Interviewer: What surface of the target does the binder cover?

Designer: It covers neighboring strands, their adjoining loops and a helical flank of 5-carboxymethyl-2-hydroxymuconate isomerase from Hydrogenimonas. Everything here comes from computed structures, so each effect on binding is a prediction, not a measurement.

Interviewer: The target sequence is MNLSLYATLLKFDQIDTSILSKKDSSYVNVKLSIVLQGRDLEEHQIELMDVVQTVIGNFLAEVLITAKGKENFKKMIVNLADKQYGIEVDFVYIQNIRIESDPLEKCRKLLKK

The starting antibody Fv is VH: EVQLVESGGGLVKPGGSLKLSCTASGFTFSSSLMSWVRQTPEKRLEWVAFIYRRGDYTYYPDTVKGRFTISRDNAENTLYLQMSSLKSEDTAIYYCARPSDDEGDYWGLGTTLTVSS VL: DIQMTQSPSSLSASLGGRVTITCKASQDIENLLAWYQHKPGKGPRLLIHYTGSLAPGIPSRFSGSGSGRDYSFSISNLEPEDVATYYCLQNGSGFSFGAGTKLELK

Co-folded model of the target and the binder:
């Protein structure tokens, strides 16, 4: 009998992507470290990365860093993992989120003034 | 507004049985992991049961395994705890709880079980 | 089951001071450790989850750290509203609470 009654961790360190910033009127870089807790998640690393990347793309940078934005981000991960892949994620833990302006685009804006 | 309302507590003799209920409102019950937690007379908190969103997976600590059964009715937004072979050590306030670290915890007000001769 | 050993059982400290509470798990819990505040007549309130992440609306004078089996929680700049009992909770394999630490002000 398999007596493993509890969840494993799947850790995604330093996810690097771009999302829209309303304040910068451009894309900014996001570095995200996130931990998912659930049964058998290691078997689904590719699917769960797809879920995380899909969900983060739905956020403005200014929203994602807020408490409400983070709450909605976690809810969307849980819902999409289930809806799209039938994967049950128990909890989502955000380790850190760093927002960096695109330095090349920032430099271009300064030079055109 | 989120509400969790426990009921069904009372006085039971050792060896007896009792079923607790918890009705939920103000959130999507069927999308939530649910648990029962008890506070002993010594003010210790003890987790006693855990159930997945669909009710297909349950987990218990060794202290109650085989004696307690958690279940849920997602159509009625209701969580249950069936307790049997009750011992004096089971005397406690029993809370229905939604263990969520990103939406805040929600705990009911509790229902009291007393196991006494 | 995972056993959580919380110390001390009680603390007395001055306003504006700092206190530290510790929890040790019987096995590695991979940072799946939360801290709760419990006041009489209210449900427990989540302060910190995943070792050091503040719950929404919790002021930064609360902090947590640790890894493996050993975890700590600190309150700085103590205020009268901090009088409560504090519990650690592991959620890596089931749920296990520490025995609690009652905090009083001098």
């Amino acid at each position: 009998m398999n007596l493993s009654l509890y969840a494993t961790l799947l850790k995604f360190d330093q996810i690097d992507t771009s999302i829209l910033s309303k304040k910068d009127s451009s894309y900014v870089n996001v570095k995200l470290s996130i931990v998912l807790q659930g049964r058998d998640l290691e078997e689904h690393q590719i699917e769960l990365m797809d879920v995380v990347q899909t969900v983060i793309g739905n956020f403005l940078a200014e929203v994602l860093i807020t408490a409400k934005g983070k709450e909605n981000f976690k809810k969307m991960i849980v819902n999409l993992a289930d809806k799209q892949y039938g994967i049950e994620v128990d909890f989502v833990y955000i380790q850190n989120i760093r927002i960096e302006s695109d330095p090349l685009e920032k430099c271009r804006k300064l030079l055109k003034k | 507004e989120v509400q969790l309302v426990e009921s069904g507590g009372g006085l039971v003799k050792p060896g007896g049985s009792l079923k607790l209920s918890c009705t939920a409102s103000g959130f999507t019950f069927s999308s939530s992991l649910m648990s029962w937690v008890r506070q002993t007379p010594e003010k210790r908190l003890e987790w006693v049961a855990f159930i997945y969103r669909r009710g297909d997976y349950t987990y218990y600590p060794d202290t109650v395994k085989g004696r307690f059964t958690i279940s849920r009715d997602n159509a009625e937004n209701t969580l249950y705890l069936q307790m049997s072979s009750l011992k004096s050590e089971d005397t406690a306030i029993y809370y229905c709880a939604r263990p969520s670290d990103d939406e805040g915890d929600y705990w009911g007000l509790g229902t009291t079980l007393t196991v006494s001769s | 089951d995972i056993q959580m050993t919380q110390s001390p059982s009680s603390l007395s400290a001055s306003l504006g001071g700092r206190v530290t509470i510790t929890c040790k798990a019987s096995q590695d819990i991979e940072n799946l450790l939360a801290w709760y505040q419990h006041k009489p007549g209210k449900g427990p309130r989540l302060l910190i989850h995943y070792t050091g992440s503040l719950a929404p609306g919790i002021p930064s004078r609360f902090s947590g750290s640790g890894s493996g089996r050993d975890y700590s929680f600190s309150i700085s700049n103590l205020e009268p509203e901090d009088v409560a009992t504090y519990y650690c909770l592991q959620n890596g394999s089931g749920f296990s609470f520490g025995a609690g630490t009652k905090l009083e002000l001098k």

Numbering runs sequentially along each chain. H: and L: mark the binder's heavy and light chains, and target residues have no prefix.

H:Y52, in CDR-H2, lies against R39, E88 and D90 and hydrogen-bonds to D90, while H:P99, in CDR-H3, grazes F91. Is H:Y52→L with H:P99→M a neutral change?

Designer: No, it is predicted to be detrimental. The design has no reliable pose, so its contacts are unknown. Leucine cannot hydrogen-bond to that charged patch, which may matter, but methionine could share the blame.

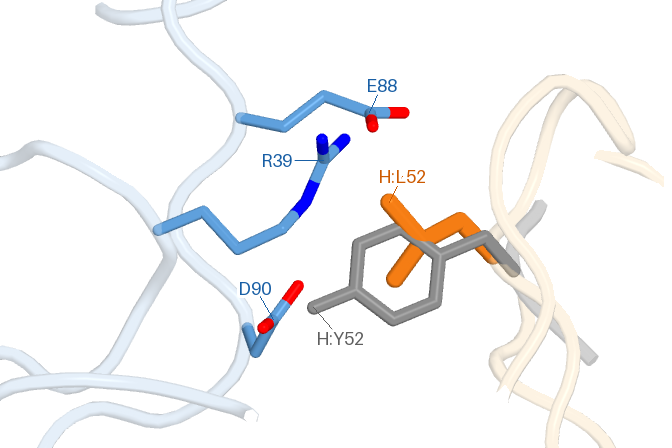
H:Y52→L is shown beside R39, E88 and D90, with the old side chain gray, the new one orange and target residues blue. In every panel, a dashed line is a polar contact in that particular model; the text follows the consensus of the predictions, so the two can differ.

Interviewer: Next, H:Y52→R comes with H:D101→T, in CDR-H3, where the aspartate rests on Y93. Is this an improvement on the baseline?

Designer: Yes, a predicted improvement, and it becomes the baseline. H:R52 forms a salt bridge with D90, despite lying near the positive R39. H:T101 contacts F91 and Y93 and hydrogen-bonds to the V92 backbone, while its own backbone bonds to K74. Both charge pairing and a closer fit against the strand could contribute.

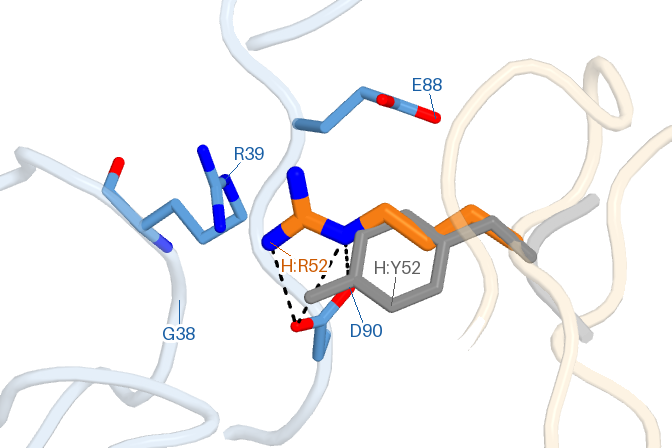
H:Y52→R is shown with R39, E88 and D90.

Interviewer: H:Y57, in CDR-H2, leans on R39 and hydrogen-bonds to it. Would H:Y57→F compromise the binder's hold?

Designer: Unlikely; the modeled hold stays about the same, and the baseline stands. Phenylalanine loses the hydrogen bond but lies against both R39 and Y6, so the hydroxyl seems dispensable.

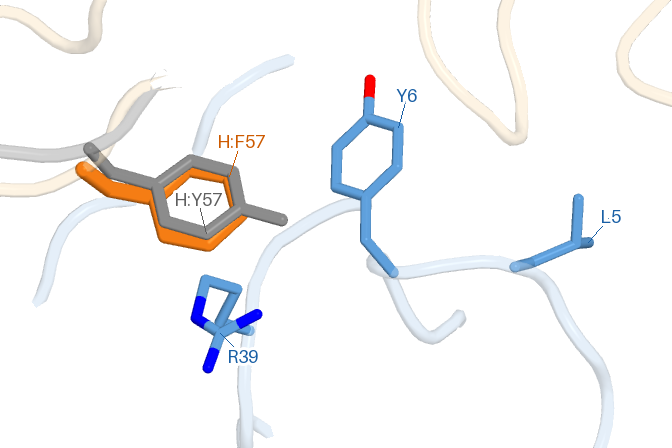
H:Y57→F is shown with L5, Y6 and R39.

Interviewer: H:R54, in the same loop, forms salt bridges with D82 and E88. Should I prioritize H:R54→K together with H:Y57→R, which removes the ring beside R39?

Designer: No, predicted binding falls sharply, and no convincing pose emerges. Lysine may span the two acids less well, and the new arginine may repel R39, but these effects cannot be separated.

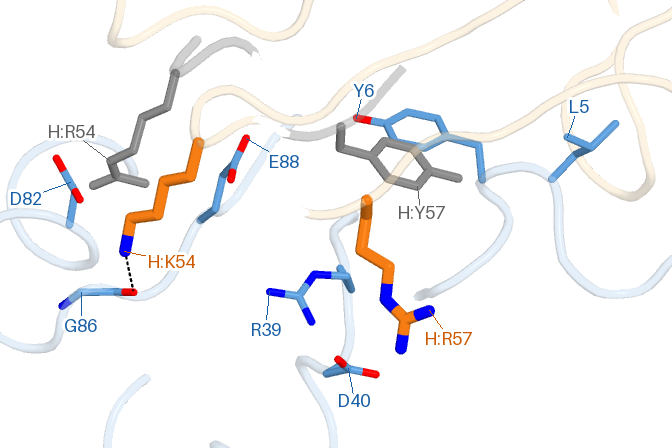
H:Y57→R and H:R54→K are shown with R39, D82 and E88.

Interviewer: L:Y50, in CDR-L2, rests on Y93 and Q95. Explain what L:Y50→W does alongside H:Y57→E, again at the R39 contact.

Designer: The pair impairs predicted binding. H:E57 makes a salt bridge with R39, but L:W50 keeps only Y93, and H:T101 loses its bonds to K74 and V92. The new charge pair apparently cannot offset those losses.

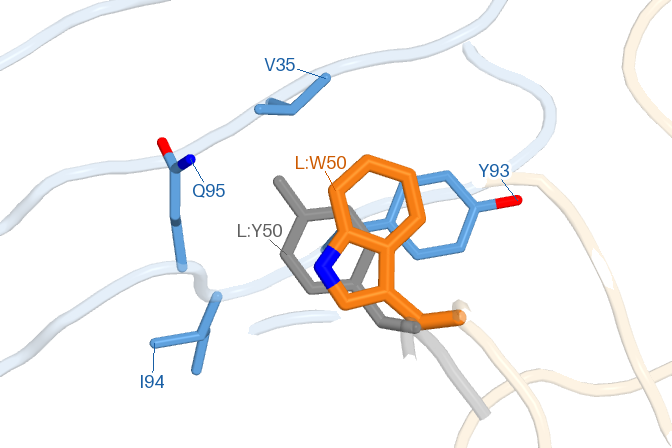
L:Y50→W is shown with V35, Y93 and Q95.

Interviewer: H:D102, in CDR-H3, sits against K74 and K75, and L:G92, in CDR-L3, brushes A7 and Q37. Is H:D102→R with L:G92→Y neutral?

Designer: No, it is predicted to be severely detrimental, with no dependable pose. Arginine facing two lysines suggests repulsion, though a bulky ring replacing glycine might also disturb the fit.

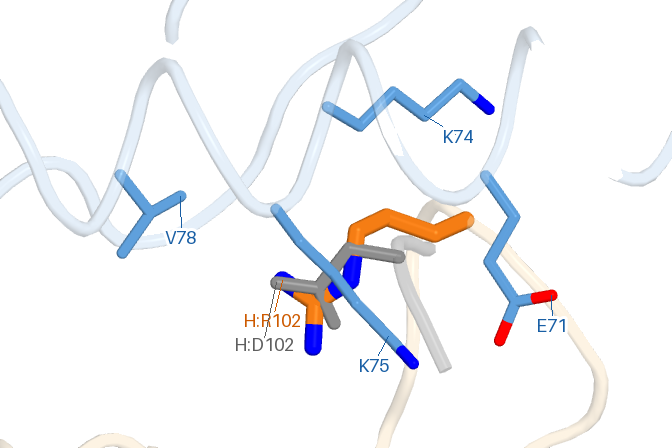
H:D102→R is shown with E71, K74, K75 and V78.

Interviewer: L:E30, in CDR-L1, touches L9 and forms a salt bridge with K11. Does L:E30→D improve on the baseline?

Designer: No, the prediction is roughly equal, so glutamate stays. The shorter acid keeps the salt bridge and gives up L9, a contact that seems to add little.

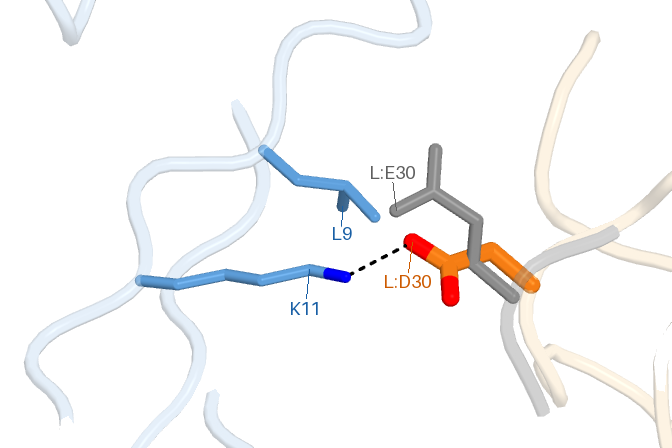
L:E30→D is shown with L9 and K11.

Interviewer: In CDR-L3, L:N91 hydrogen-bonds to Y93 and, through its backbone, to Q37, while L:G94 skims Y6. Would L:N91→S with L:G94→T compromise the hold?

Designer: Yes, the modeled hold weakens. Serine keeps the Q37 bond but loses Y93, probably being too short, and threonine only brushes S4 and Y6. H:T101 also loses K74, V92 and Y93, which contacts gained elsewhere apparently fail to offset.

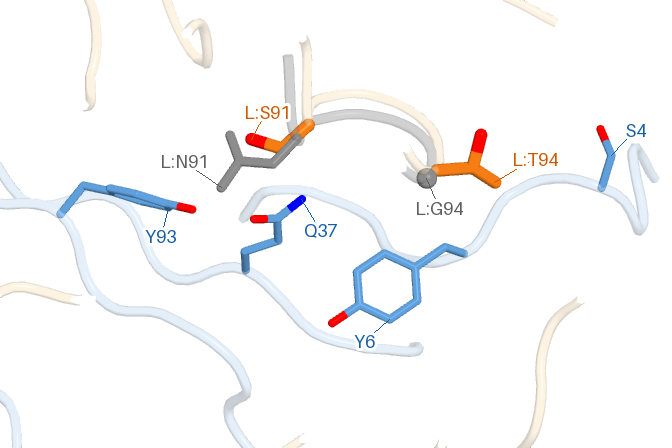
L:N91→S and L:G94→T are shown with S4, Y6, Q37 and Y93.

Interviewer: H:P99 now rests on F91, and H:T101 engages K74, F91, V92 and Y93. Should I prioritize H:P99→L with H:T101→D?

Designer: There is no particular reason to; predicted binding is about unchanged, and neither is kept. Leucine grazes F91, and aspartate makes no lasting contact. Meanwhile H:R53 trades contacts with D82 and E88 for bonds to the V89 and D90 backbones. This hints that H:R52 mattered more than threonine in their joint gain, though leucine clouds the comparison.

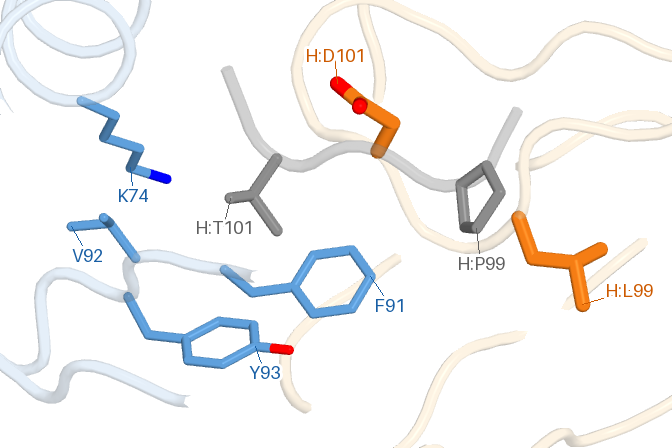
H:T101→D and H:P99→L are shown with K74, F91, V92 and Y93.

Interviewer: L:L32, in CDR-L1, lies against L9 and Y93. Explain what L:L32→V does.

Designer: It enhances predicted binding and joins the baseline. Valine touches the same two residues, while H:R53 loses its D82 salt bridge and H:T101 loses F91. The contacts do not explain the gain, though a smaller hydrophobic side chain may fit more comfortably.

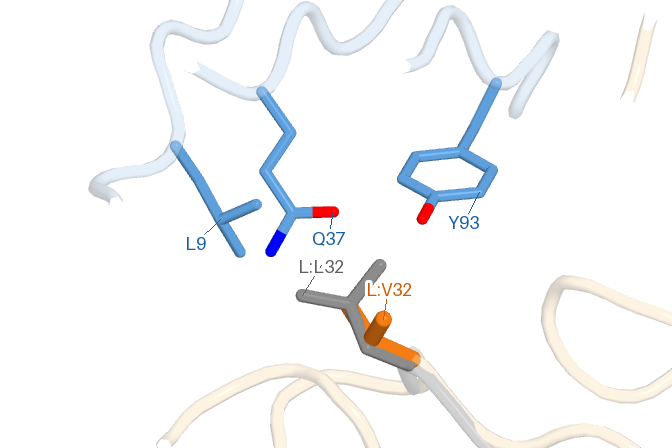
L:L32→V is shown with L9, Q37 and Y93.

Interviewer: H:L33, in CDR-H1, covers D90 and F91, and H:T101 still holds Y93 and the V92 backbone. Is H:L33→K with H:T101→L neutral?

Designer: No, it is predicted to be detrimental. Lysine keeps both contacts and bonds to the D90 backbone, but forms no salt bridge. Leucine touches F91 and loses V92 and Y93. Burying an unpaired charge may be costly. The lost threonine contacts are a less certain cause, since the design with aspartate there did without them.

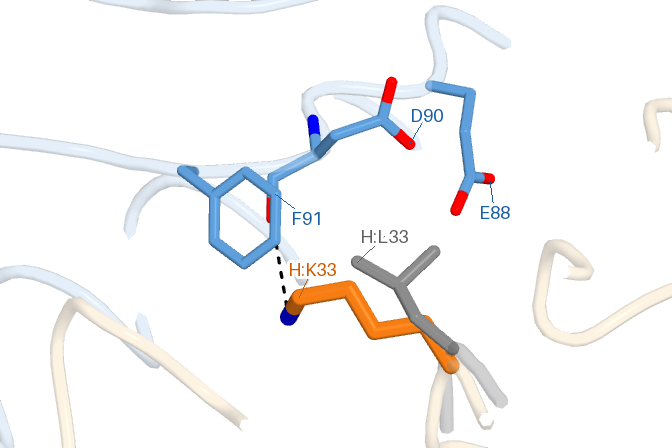
H:L33→K is shown with E88, D90 and F91.

Interviewer: H:Y57 now hydrogen-bonds to the L5 backbone as well as R39, and H:P99 remains on F91. Is H:Y57→F with H:P99→L an improvement?

Designer: Yes, a predicted improvement, and both are carried forward. Phenylalanine lies against Y6 and R39, and leucine against F91. H:T101 regains F91, and H:R53 bonds to the D90 backbone. Hydrophobic fit may be better, but each replacement appeared earlier in a neutral design, so the gain may depend on their pairing or the surrounding residues.

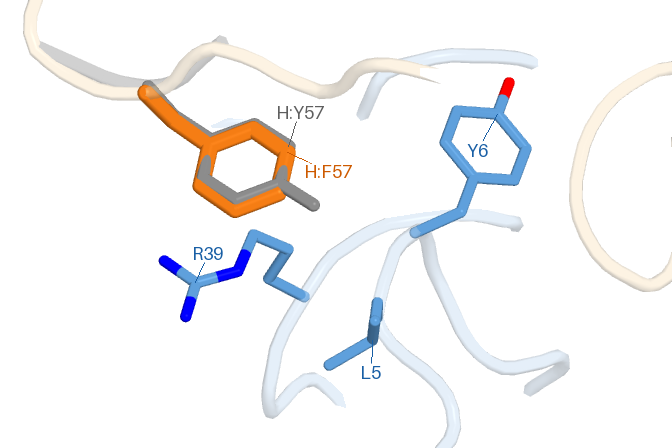
H:Y57→F is shown with L5, Y6 and R39.

Interviewer: With H:F57 on Y6 and R39, and H:T101 on K74, F91, V92 and Y93, would H:F57→I plus H:T101→S compromise the hold?

Designer: Unlikely; the predicted hold is much the same, and the baseline stands. Serine preserves all the threonine contacts, suggesting that the methyl group is optional. Isoleucine only skims R39, so the ring seems not to be essential either.

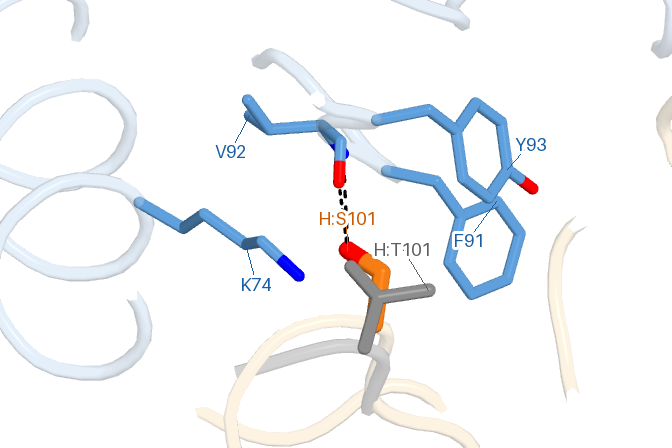
H:T101→S is shown with K74, F91, V92 and Y93.

Interviewer: L:A55, in CDR-L2, has no stable target contact, and L:G92 just reaches A7 and Q37. Should I prioritize L:A55→Q with L:G92→K?

Designer: Yes, predicted binding rises, and this becomes the baseline. Glutamine brushes A67 and E71, while lysine lies against L9, presumably through its hydrocarbon stem. L:H49 gains a hydrogen bond to K74, and L:P56 meets A67. Wider light-chain coverage may outweigh a few lost heavy-chain contacts, though neither replacement can take sole credit.

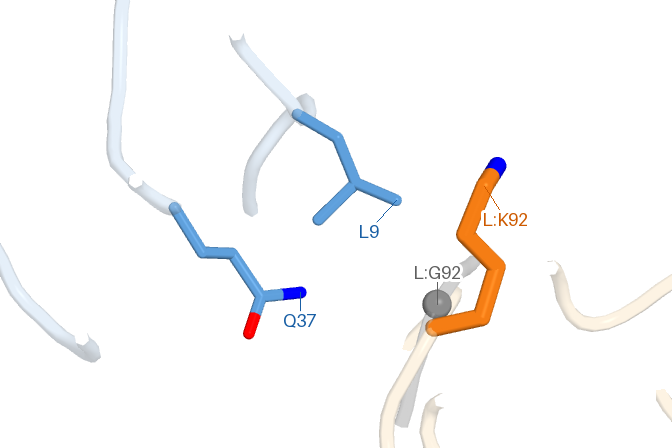
L:G92→K is shown with L9 and Q37.

Interviewer: H:F57 still rests on Y6 and R39, while H:L99 now only grazes F91. Explain what H:F57→Y with H:L99→E does.

Designer: It impairs predicted binding, so neither is kept. Tyrosine keeps both contacts and glutamate lies against F91, but H:F50 loses Y6, and H:R52 and H:R53 each lose a hydrogen bond with E88. An acid beside hydrophobic F91 is the likelier culprit, since tyrosine and phenylalanine were interchangeable on an earlier baseline.

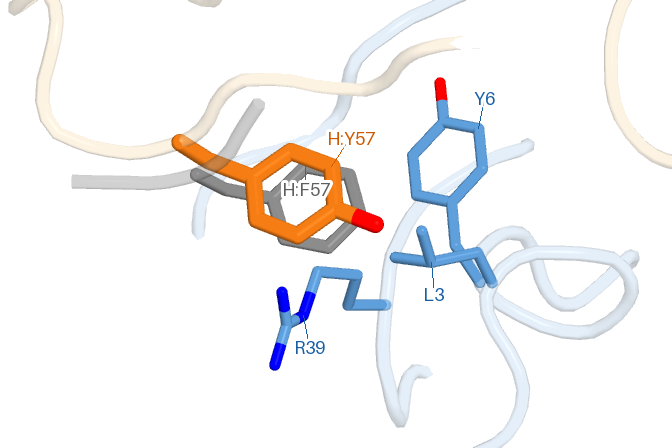
H:F57→Y is shown with L3, Y6 and R39.

Interviewer: Which design is best overall?

Designer: The baseline carrying H:Y52→R, H:Y57→F, H:P99→L, H:D101→T, L:L32→V, L:A55→Q and L:G92→K. It is predicted to bind far better than the start, with a confidently modeled interface.

Its sequence is VH: EVQLVESGGGLVKPGGSLKLSCTASGFTFSSSLMSWVRQTPEKRLEWVAFIRRRGDFTYYPDTVKGRFTISRDNAENTLYLQMSSLKSEDTAIYYCARLSTDEGDYWGLGTTLTVSS VL: DIQMTQSPSSLSASLGGRVTITCKASQDIENVLAWYQHKPGKGPRLLIHYTGSLQPGIPSRFSGSGSGRDYSFSISNLEPEDVATYYCLQNKSGFSFGAGTKLELK

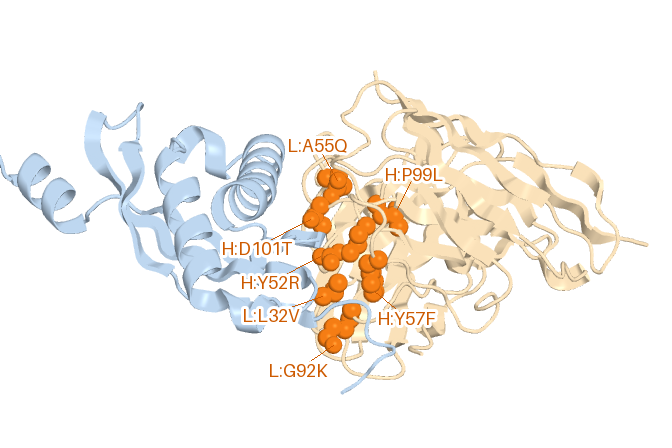
The whole final complex is shown with the target pale blue, the binder pale orange and side chains that differ from the start as orange spheres.

Interviewer: What does this target want from a binder?

Designer: The predictions favor arginines at H:52, H:53 and H:54, facing the acidic D82, E88 and D90. Around F91 and Y93 they favor hydrophobic side chains at H:33 and H:99, a small hydroxyl-bearing residue at H:101, tyrosine at L:50 and a compact valine at L:32. Phenylalanine at H:57 suits Y6 and R39, though other uncharged residues are tolerated. Asparagine at L:91 engages Y6 and Q37, aspartate at H:102 faces K74 and K75, and the pairing of L:Q55 with L:K92 extends coverage at the edges.

They disfavor charges beside F91, either charge at H:57, a positive residue facing K74 and K75, and leucine at H:52. Those warnings all come from paired replacements, so each is provisional.